# A minibinder against a histidine phosphatase family protein

The starting design is a 74-residue minibinder that lays a helix and a strand against its target, a histidine phosphatase family protein from Gammaproteobacteria.

Target sequence: MIETIKIDLLRHGEPEGGSRYRGNRIDDPLTKDGWQQMWAGVGDKQTWDVIITSPLLRCAEFANELSEQRNIPVVVDERFKEIGFGVWEGKTKSELKINMEKEFDAFYADPVLNTPDGAEPVTDFFVRVAAAFNNVRTQHAGKNILIIAHAGVIRAIVTHALNAPVECMYKLNVLMGHVSRISCTGNKAILERLNFQLRNE

Starting design: MVEEEDSDDDEFLRIAERARFIVKRIAKRRRKKSGRDRLRLNIRVDGTLWRVELSRIKGDTNRWRIIIRRIDEN

Backbone model:
Amino acid sequence: MIETIKIDLLRHGEPEGGSRYRGNRIDDPLTKDGWQQMWAGVGDKQTWDVIITSPLLRCAEFANELSEQRNIPVVVDERFKEIGFGVWEGKTKSELKINMEKEFDAFYADPVLNTPDGAEPVTDFFVRVAAAFNNVRTQHAGKNILIIAHAGVIRAIVTHALNAPVECMYKLNVLMGHVSRISCTGNKAILERLNFQLRNE
Amino acid sequence: MVEEEDSDDDEFLRIAERARFIVKRIAKRRRKKSGRDRLRLNIRVDGTLWRVELSRIKGDTNRWRIIIRRIDEN
């Protein structure tokens, strides 16, 4: 029989070093406030059947601690690491708007055509994240799953689940330390909630 | 050209390198915070699931033993 999988998507909290494009090569840990954001996201009493995490420290460190605290199995899956941002890695939005404004505007107008030099192509990123998500759907039918990852990854998962064009990824706001929920039954997926925190439930 | 493939050895070495990097960073931070000396993680690489166990080598606070094995999900 076809069973429903419930998938919660948690974006990591604030990393050390402030707001900037980190991509997948900068591996900053969470700040004290970032940890508090993550705990607010998962709430005090909730549990899951499996935690799946990006390998990057801002995700994996919390995933491991949550796993140990609540006795939940954890799996690291490298396909959920953030999109590579190439030459933008380490730069703030302000620096890009001052020093690379044309490239910045072009990316957000058409991210497929205008990825930064050295960045992971958006379509390649979308394919690897969609494949990982589909694997989760088939391997964990009937379970409640928590995926701890990044804004780009969550954008890709939601876009994929909704059968929306890849260009829609950057029409989606994804908040640090917040959860978004998808339920999947057979071929159908429903975005149940976006950007909530389980502590506020 | 009659070569048996050695891609399993290459794959194992890639996994070991990635596992060591990830697990060591987490283990160092845990130990600094709480003194815990053991970490066990499952890592998925190219669709295959692997168990990685890291523990302290006795008598040396800076060295770690890493054990990696494939998990049969069949």

The binder's first helix and the following loop present basic side chains to the target's Asp27, Glu61, Glu65, Glu68 and Glu78. Its first strand runs alongside the target's Val74 to Asp77, forming backbone hydrogen bonds with Val76.

All structures and outcomes here are computed predictions about the interface, not measurements. Each mutant is built on the baseline, the best design so far, and compared with it.

## Isoleucine in place of Arg30

Arg30, on the binder's first helix, forms a salt bridge with the target's Glu68. The mutation to isoleucine is predicted to compromise affinity and is dropped.

Ile30 rests against the target's Asn64, and the binder's Leu49 gains contact with Val75, but Glu68 loses its bridges to both position 30 and the binder's Arg36. The added packing apparently cannot repay the lost charge pairing.

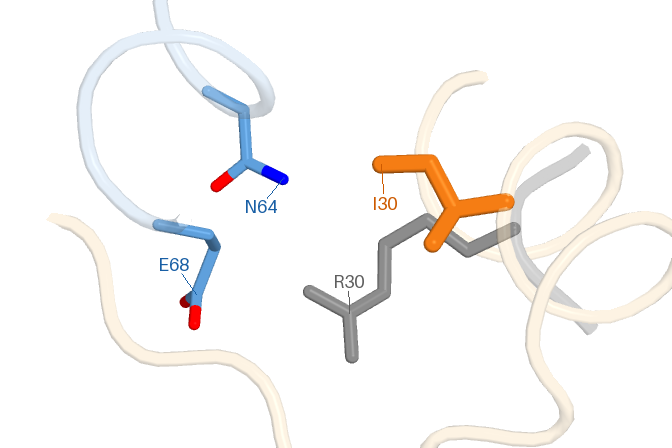
Isoleucine in place of Arg30 near the target's Asn64 and Glu68, with the old side chain gray, the new one orange and target residues blue. Each close-up shows one of several predicted models, with close polar atoms joined by dashes; a bond that most other predictions lack is treated as absent in the text.

## Glutamine in place of Leu39, leucine in place of Asn42

Both positions lie on the binder's first strand. Leu39 only grazes the target's Asn64 and Glu68, while Asn42 leans on Val75 and bonds backbone to backbone with Val76. If glutamine and leucine are introduced, predicted binding weakens sharply.

The rejected mutant has no reliable modelled placement, so its contacts offer no explanation, and neither mutation can be singled out.

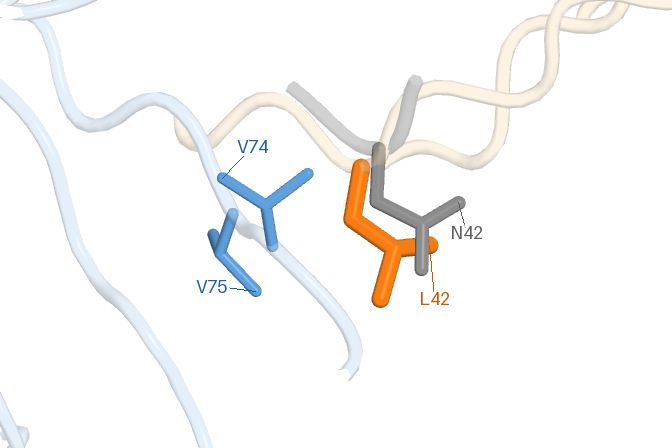
Leucine in place of Asn42, with the target's Val74 and Val75.

## Serine in place of Asn42

Here Asn42 alone changes, at its contact with the target's Val75 and Val76. With serine there, the binder is expected to bind about equally well, and the baseline stays.

Ser42 keeps those contacts and adds a backbone hydrogen bond to Val74, while the binder's Leu41 reaches Val76. Strand pairing uses main-chain atoms, which probably explains why a smaller side chain suffices.

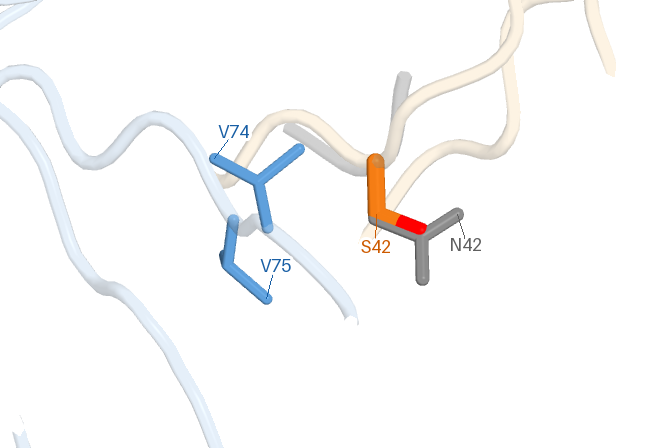
Serine in place of Asn42, with the target's Val74 and Val75.

## Aspartate in place of Asn42

Aspartate puts a negative charge at the same position beside the target's Val75 and Val76. This variant binds about as well in the prediction and is not retained.

Asp42 preserves the packing and backbone bonding, and the binder's Leu41 gains contact with Asn64. The asparagine's amide thus seems dispensable.

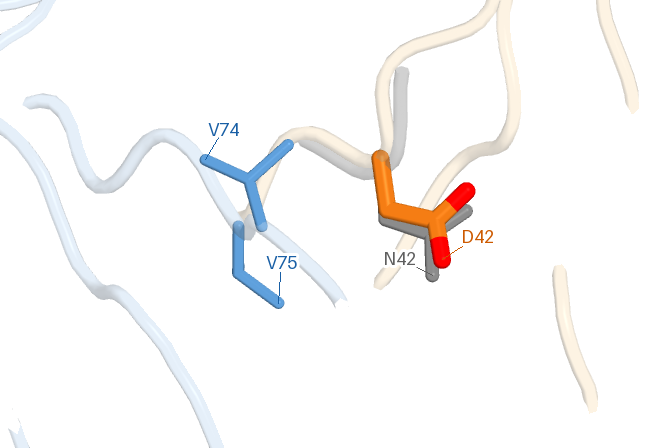
Aspartate in place of Asn42, with the target's Val74 and Val75.

## Histidine in place of Arg18, isoleucine in place of Asn42

Arg18, on the first helix, lies against the target's Glu78 and forms a salt bridge with it; Asn42 adjoins Val75 and Val76. With histidine and isoleucine substituted, the modelled binder engages the target less readily, so the baseline stands.

His18 still touches Glu78, but a hydrogen bond replaces the salt bridge. Ile42 keeps its contacts and adds a backbone bond to Val74. The lost charge is the likelier cause, although the pair does not isolate it.

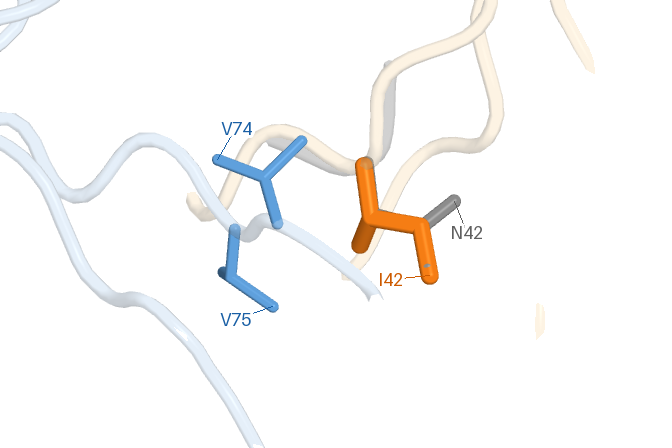
Isoleucine in place of Asn42, with the target's Val74 and Val75.

## Arginine in place of Lys33

Lys33, on the first helix, forms a salt bridge with the target's Glu61. Arginine here is predicted to enhance affinity over the baseline, and it is carried forward.

Arg33 retains Glu61, adds a bridge to Glu65, and packs against Glu65 and Trp35. Its longer reach and broad, flat guanidinium group plausibly let it span glutamates a helical turn apart while meeting the aromatic side chain.

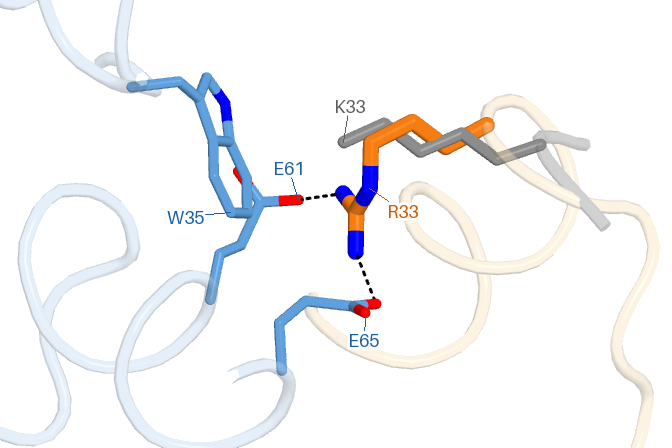
Arginine in place of Lys33, with the target's Trp35, Glu61 and Glu65.

## Leucine in place of Ile26

Ile26, on the first helix, sits against the target's Ala60. The mutation to leucine leaves computed affinity about the same and is not kept.

Leu26 touches both Ala60 and Glu61, and the binder's Asn42 gains a backbone bond to Val74. This patch seems to accept either hydrophobic shape.

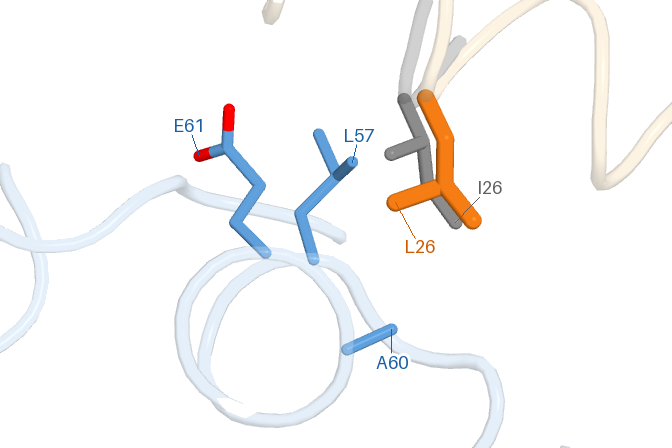
Leucine in place of Ile26, with the target's Leu57, Ala60 and Glu61.

## Lysine in place of Arg29, tyrosine in place of Arg33

The binder's Arg29 lies across the target's Pro29, Leu57 and Glu61, forming a salt bridge with the last. Arg33 engages Trp35, Glu61 and Glu65. If lysine and tyrosine replace them, binding is expected to weaken greatly.

No dependable bound arrangement emerges, and the mutant is discarded. Altering both partners of Glu61 may undermine this acidic patch, but their separate effects are unknown.

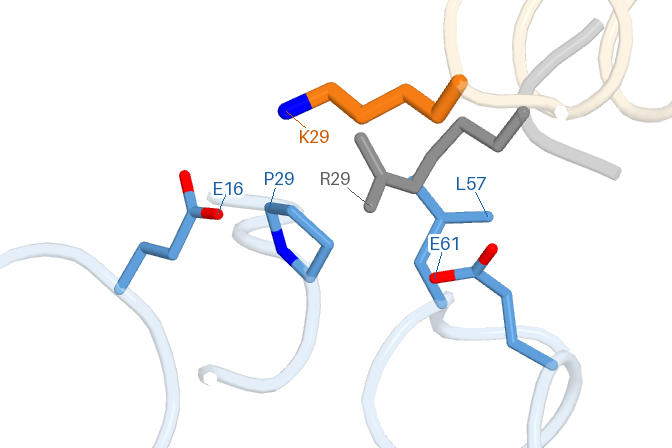
Lysine in place of Arg29, laid onto the earlier design's pose, with the target's Glu16, Pro29, Leu57 and Glu61.

## Asparagine in place of Leu39

Leu39 makes only glancing contact with the target's Asn64 and Glu68. With asparagine there, the binder is predicted to bind far worse, and the mutation is rejected.

Asn39 brushes Asn64. Elsewhere on the binder, Arg36 loses its bridge to Glu65, while Ile26 gains packing on Asn64 and Arg30 on Glu68. These shifts hardly explain so large an effect. Leucine may instead support the binder's own structure near the Arg36 loop.

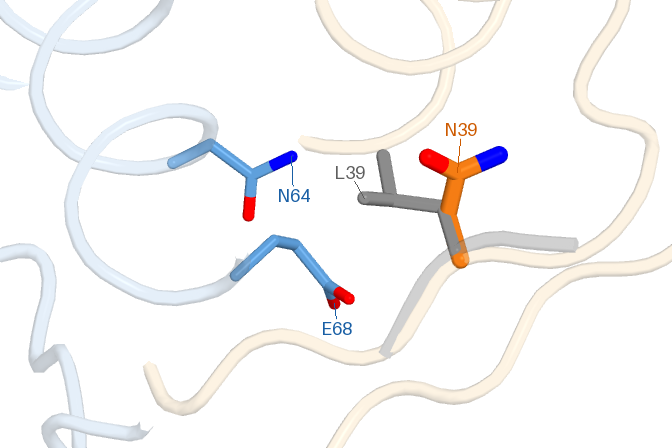
Asparagine in place of Leu39, with the target's Asn64 and Glu68.

## Isoleucine in place of Arg30, with Arg33 present

Arg30 still pairs with the target's Glu68 in the current baseline. The isoleucine variant binds worse in the model and is again dropped.

Ile30 trades the bridge for contact with Asn64, and the binder's Arg25 loses its packing on Leu57 and its hydrogen bond to the Asp27 backbone. The Glu68 bridge is lost in both backgrounds, making it the probable cause.

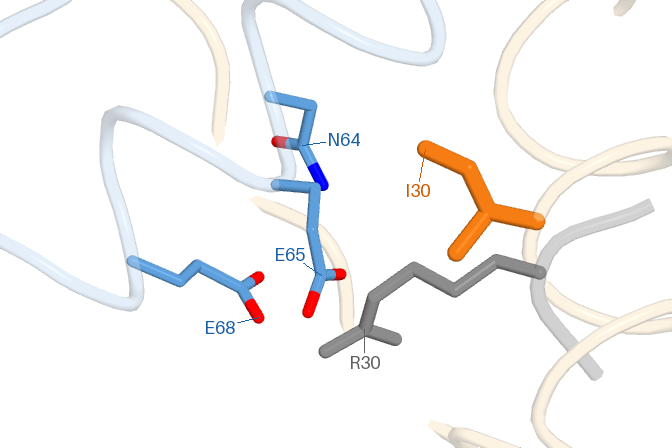
Isoleucine in place of Arg30, with the target's Asn64, Glu65 and Glu68.

## Methionine in place of Arg18

Arg18 offers the target's Glu78 both packing and charge. Given methionine instead, the binder is expected to bind less readily, and the baseline holds.

Met18 preserves the packing but cannot form the salt bridge. New contacts from the binder's Ile26 to Asn64 and Asn42 to Val74 do not compensate. A long side chain without the positive charge appears insufficient.

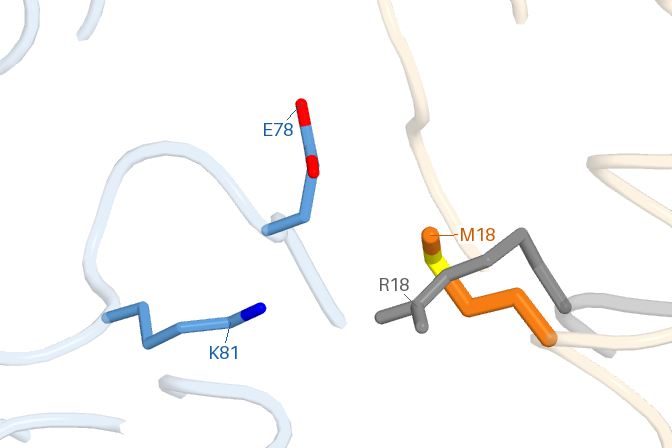
Methionine in place of Arg18, with the target's Glu78 and Lys81.

## Alanine in place of Arg18, tryptophan in place of Leu39

Arg18 pairs with the target's Glu78, and Leu39 skims Asn64 and Glu68. Alanine and tryptophan together are predicted to reduce affinity severely relative to the baseline.

The mutant cannot be placed with confidence and is set aside. Both positions have proved sensitive on their own, so either mutation could contribute.

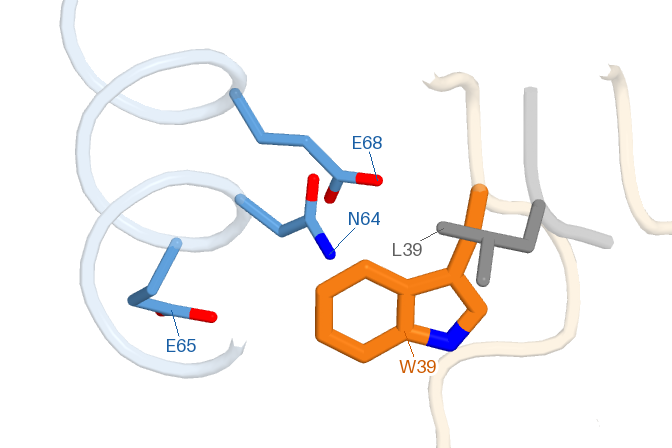
Tryptophan in place of Leu39, with the target's Asn64, Glu65 and Glu68.

## Asparagine in place of Arg18, histidine in place of Arg36

Arg18 bridges to the target's Glu78, and Arg36, in the binder's loop, to Glu65 and Glu68. The mutations to asparagine and histidine heavily compromise predicted affinity and are not adopted.

The model finds no trustworthy binding mode. Shorter, largely neutral side chains probably forfeit charge pairing at both sites, though their shares cannot be separated.

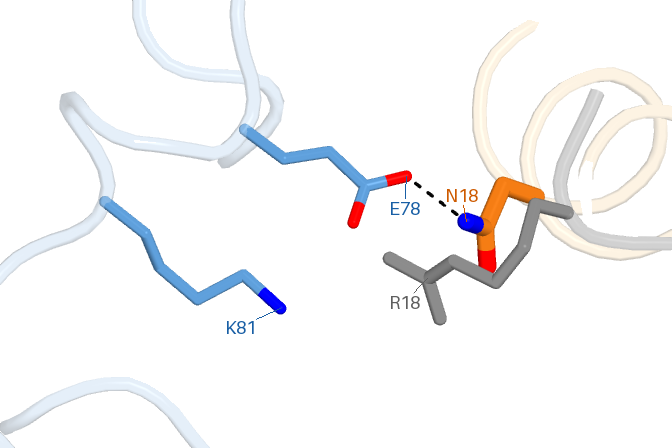
Asparagine in place of Arg18, with the target's Glu78 and Lys81.

## Lysine in place of Arg25, valine in place of Ile43

Arg25, on the first helix, packs against the target's Asp27 and Leu57, holding Asp27 by a salt bridge and a hydrogen bond to its backbone. Ile43, on the first strand, rests on Val76. If lysine and valine are introduced, predicted binding improves, and this mutant becomes the baseline.

Lys25 keeps the salt bridge and the Leu57 contact, and Val43 still meets Val76. The binder's Asn42 loses its packing on Val75, and its Asp46 comes near the like-charged Glu78. These contacts do not explain the gain, and neither mutation can be credited alone.

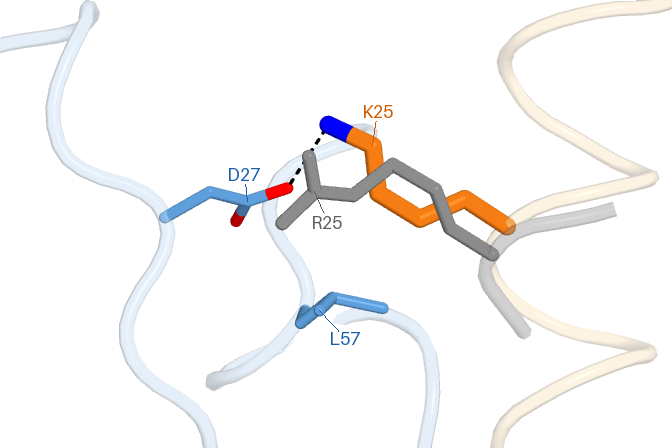
Lysine in place of Arg25, with the target's Asp27 and Leu57.

## Arginine in place of Lys28, valine in place of Leu54

Neither Lys28, on the first helix, nor Leu54, on the second strand, touches the target consistently. With arginine and valine there, the binder is expected to bind about equally well, and neither is kept.

The new residues also make no lasting target contact, which probably explains the tolerance. A hydrogen bond from the binder's Glu73 to the target's Gln139 disappears without evident cost.

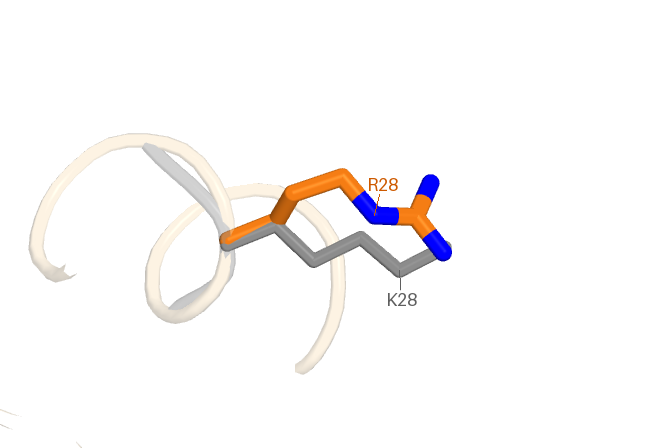
Arginine in place of Lys28, with no target residue close enough to be drawn.

## The resulting design

The best design carries arginine in place of Lys33, lysine in place of Arg25 and valine in place of Ile43. It is predicted to bind far better than the start, with a confidently modelled interface.

Final design: MVEEEDSDDDEFLRIAERARFIVKKIAKRRRKRSGRDRLRLNVRVDGTLWRVELSRIKGDTNRWRIIIRRIDEN

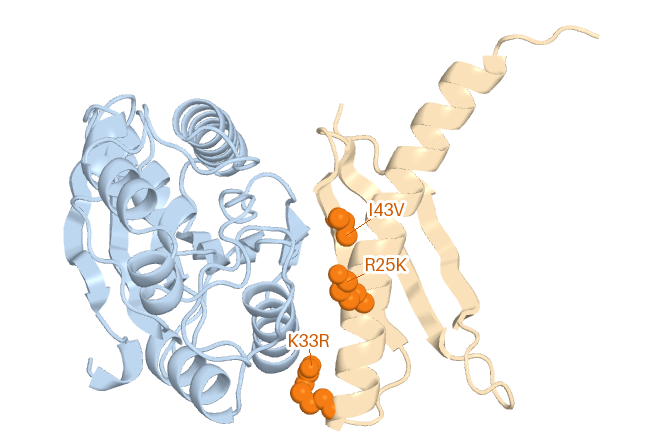
The whole final complex, with the target pale blue, the binder pale orange and side chains that differ from the start as orange spheres.

## What the target wants

The predictions favor long, positively charged side chains facing the target's acidic surface: the binder's Arg18 at Glu78, Arg30 at Glu68, and Arg33 across Glu61, Glu65 and Trp35. Arg29 and Arg36 serve the same cluster of helical glutamates, though neither is mutated alone. Lysine at binder position 25 maintains the bridge to Asp27.

Hydrophobic residues fill the gaps, with the binder's Ile22 on Pro55, isoleucine or leucine at position 26 on Ala60, and Val43 on Val76. Binder positions 42 and 44 pair with the target's strand through their backbones, and position 42 accepts asparagine, serine or aspartate.

The predictions disfavor trading salt bridges for neutral packing, and replacing the binder's Leu39, which appears to matter much more than its faint target contact suggests.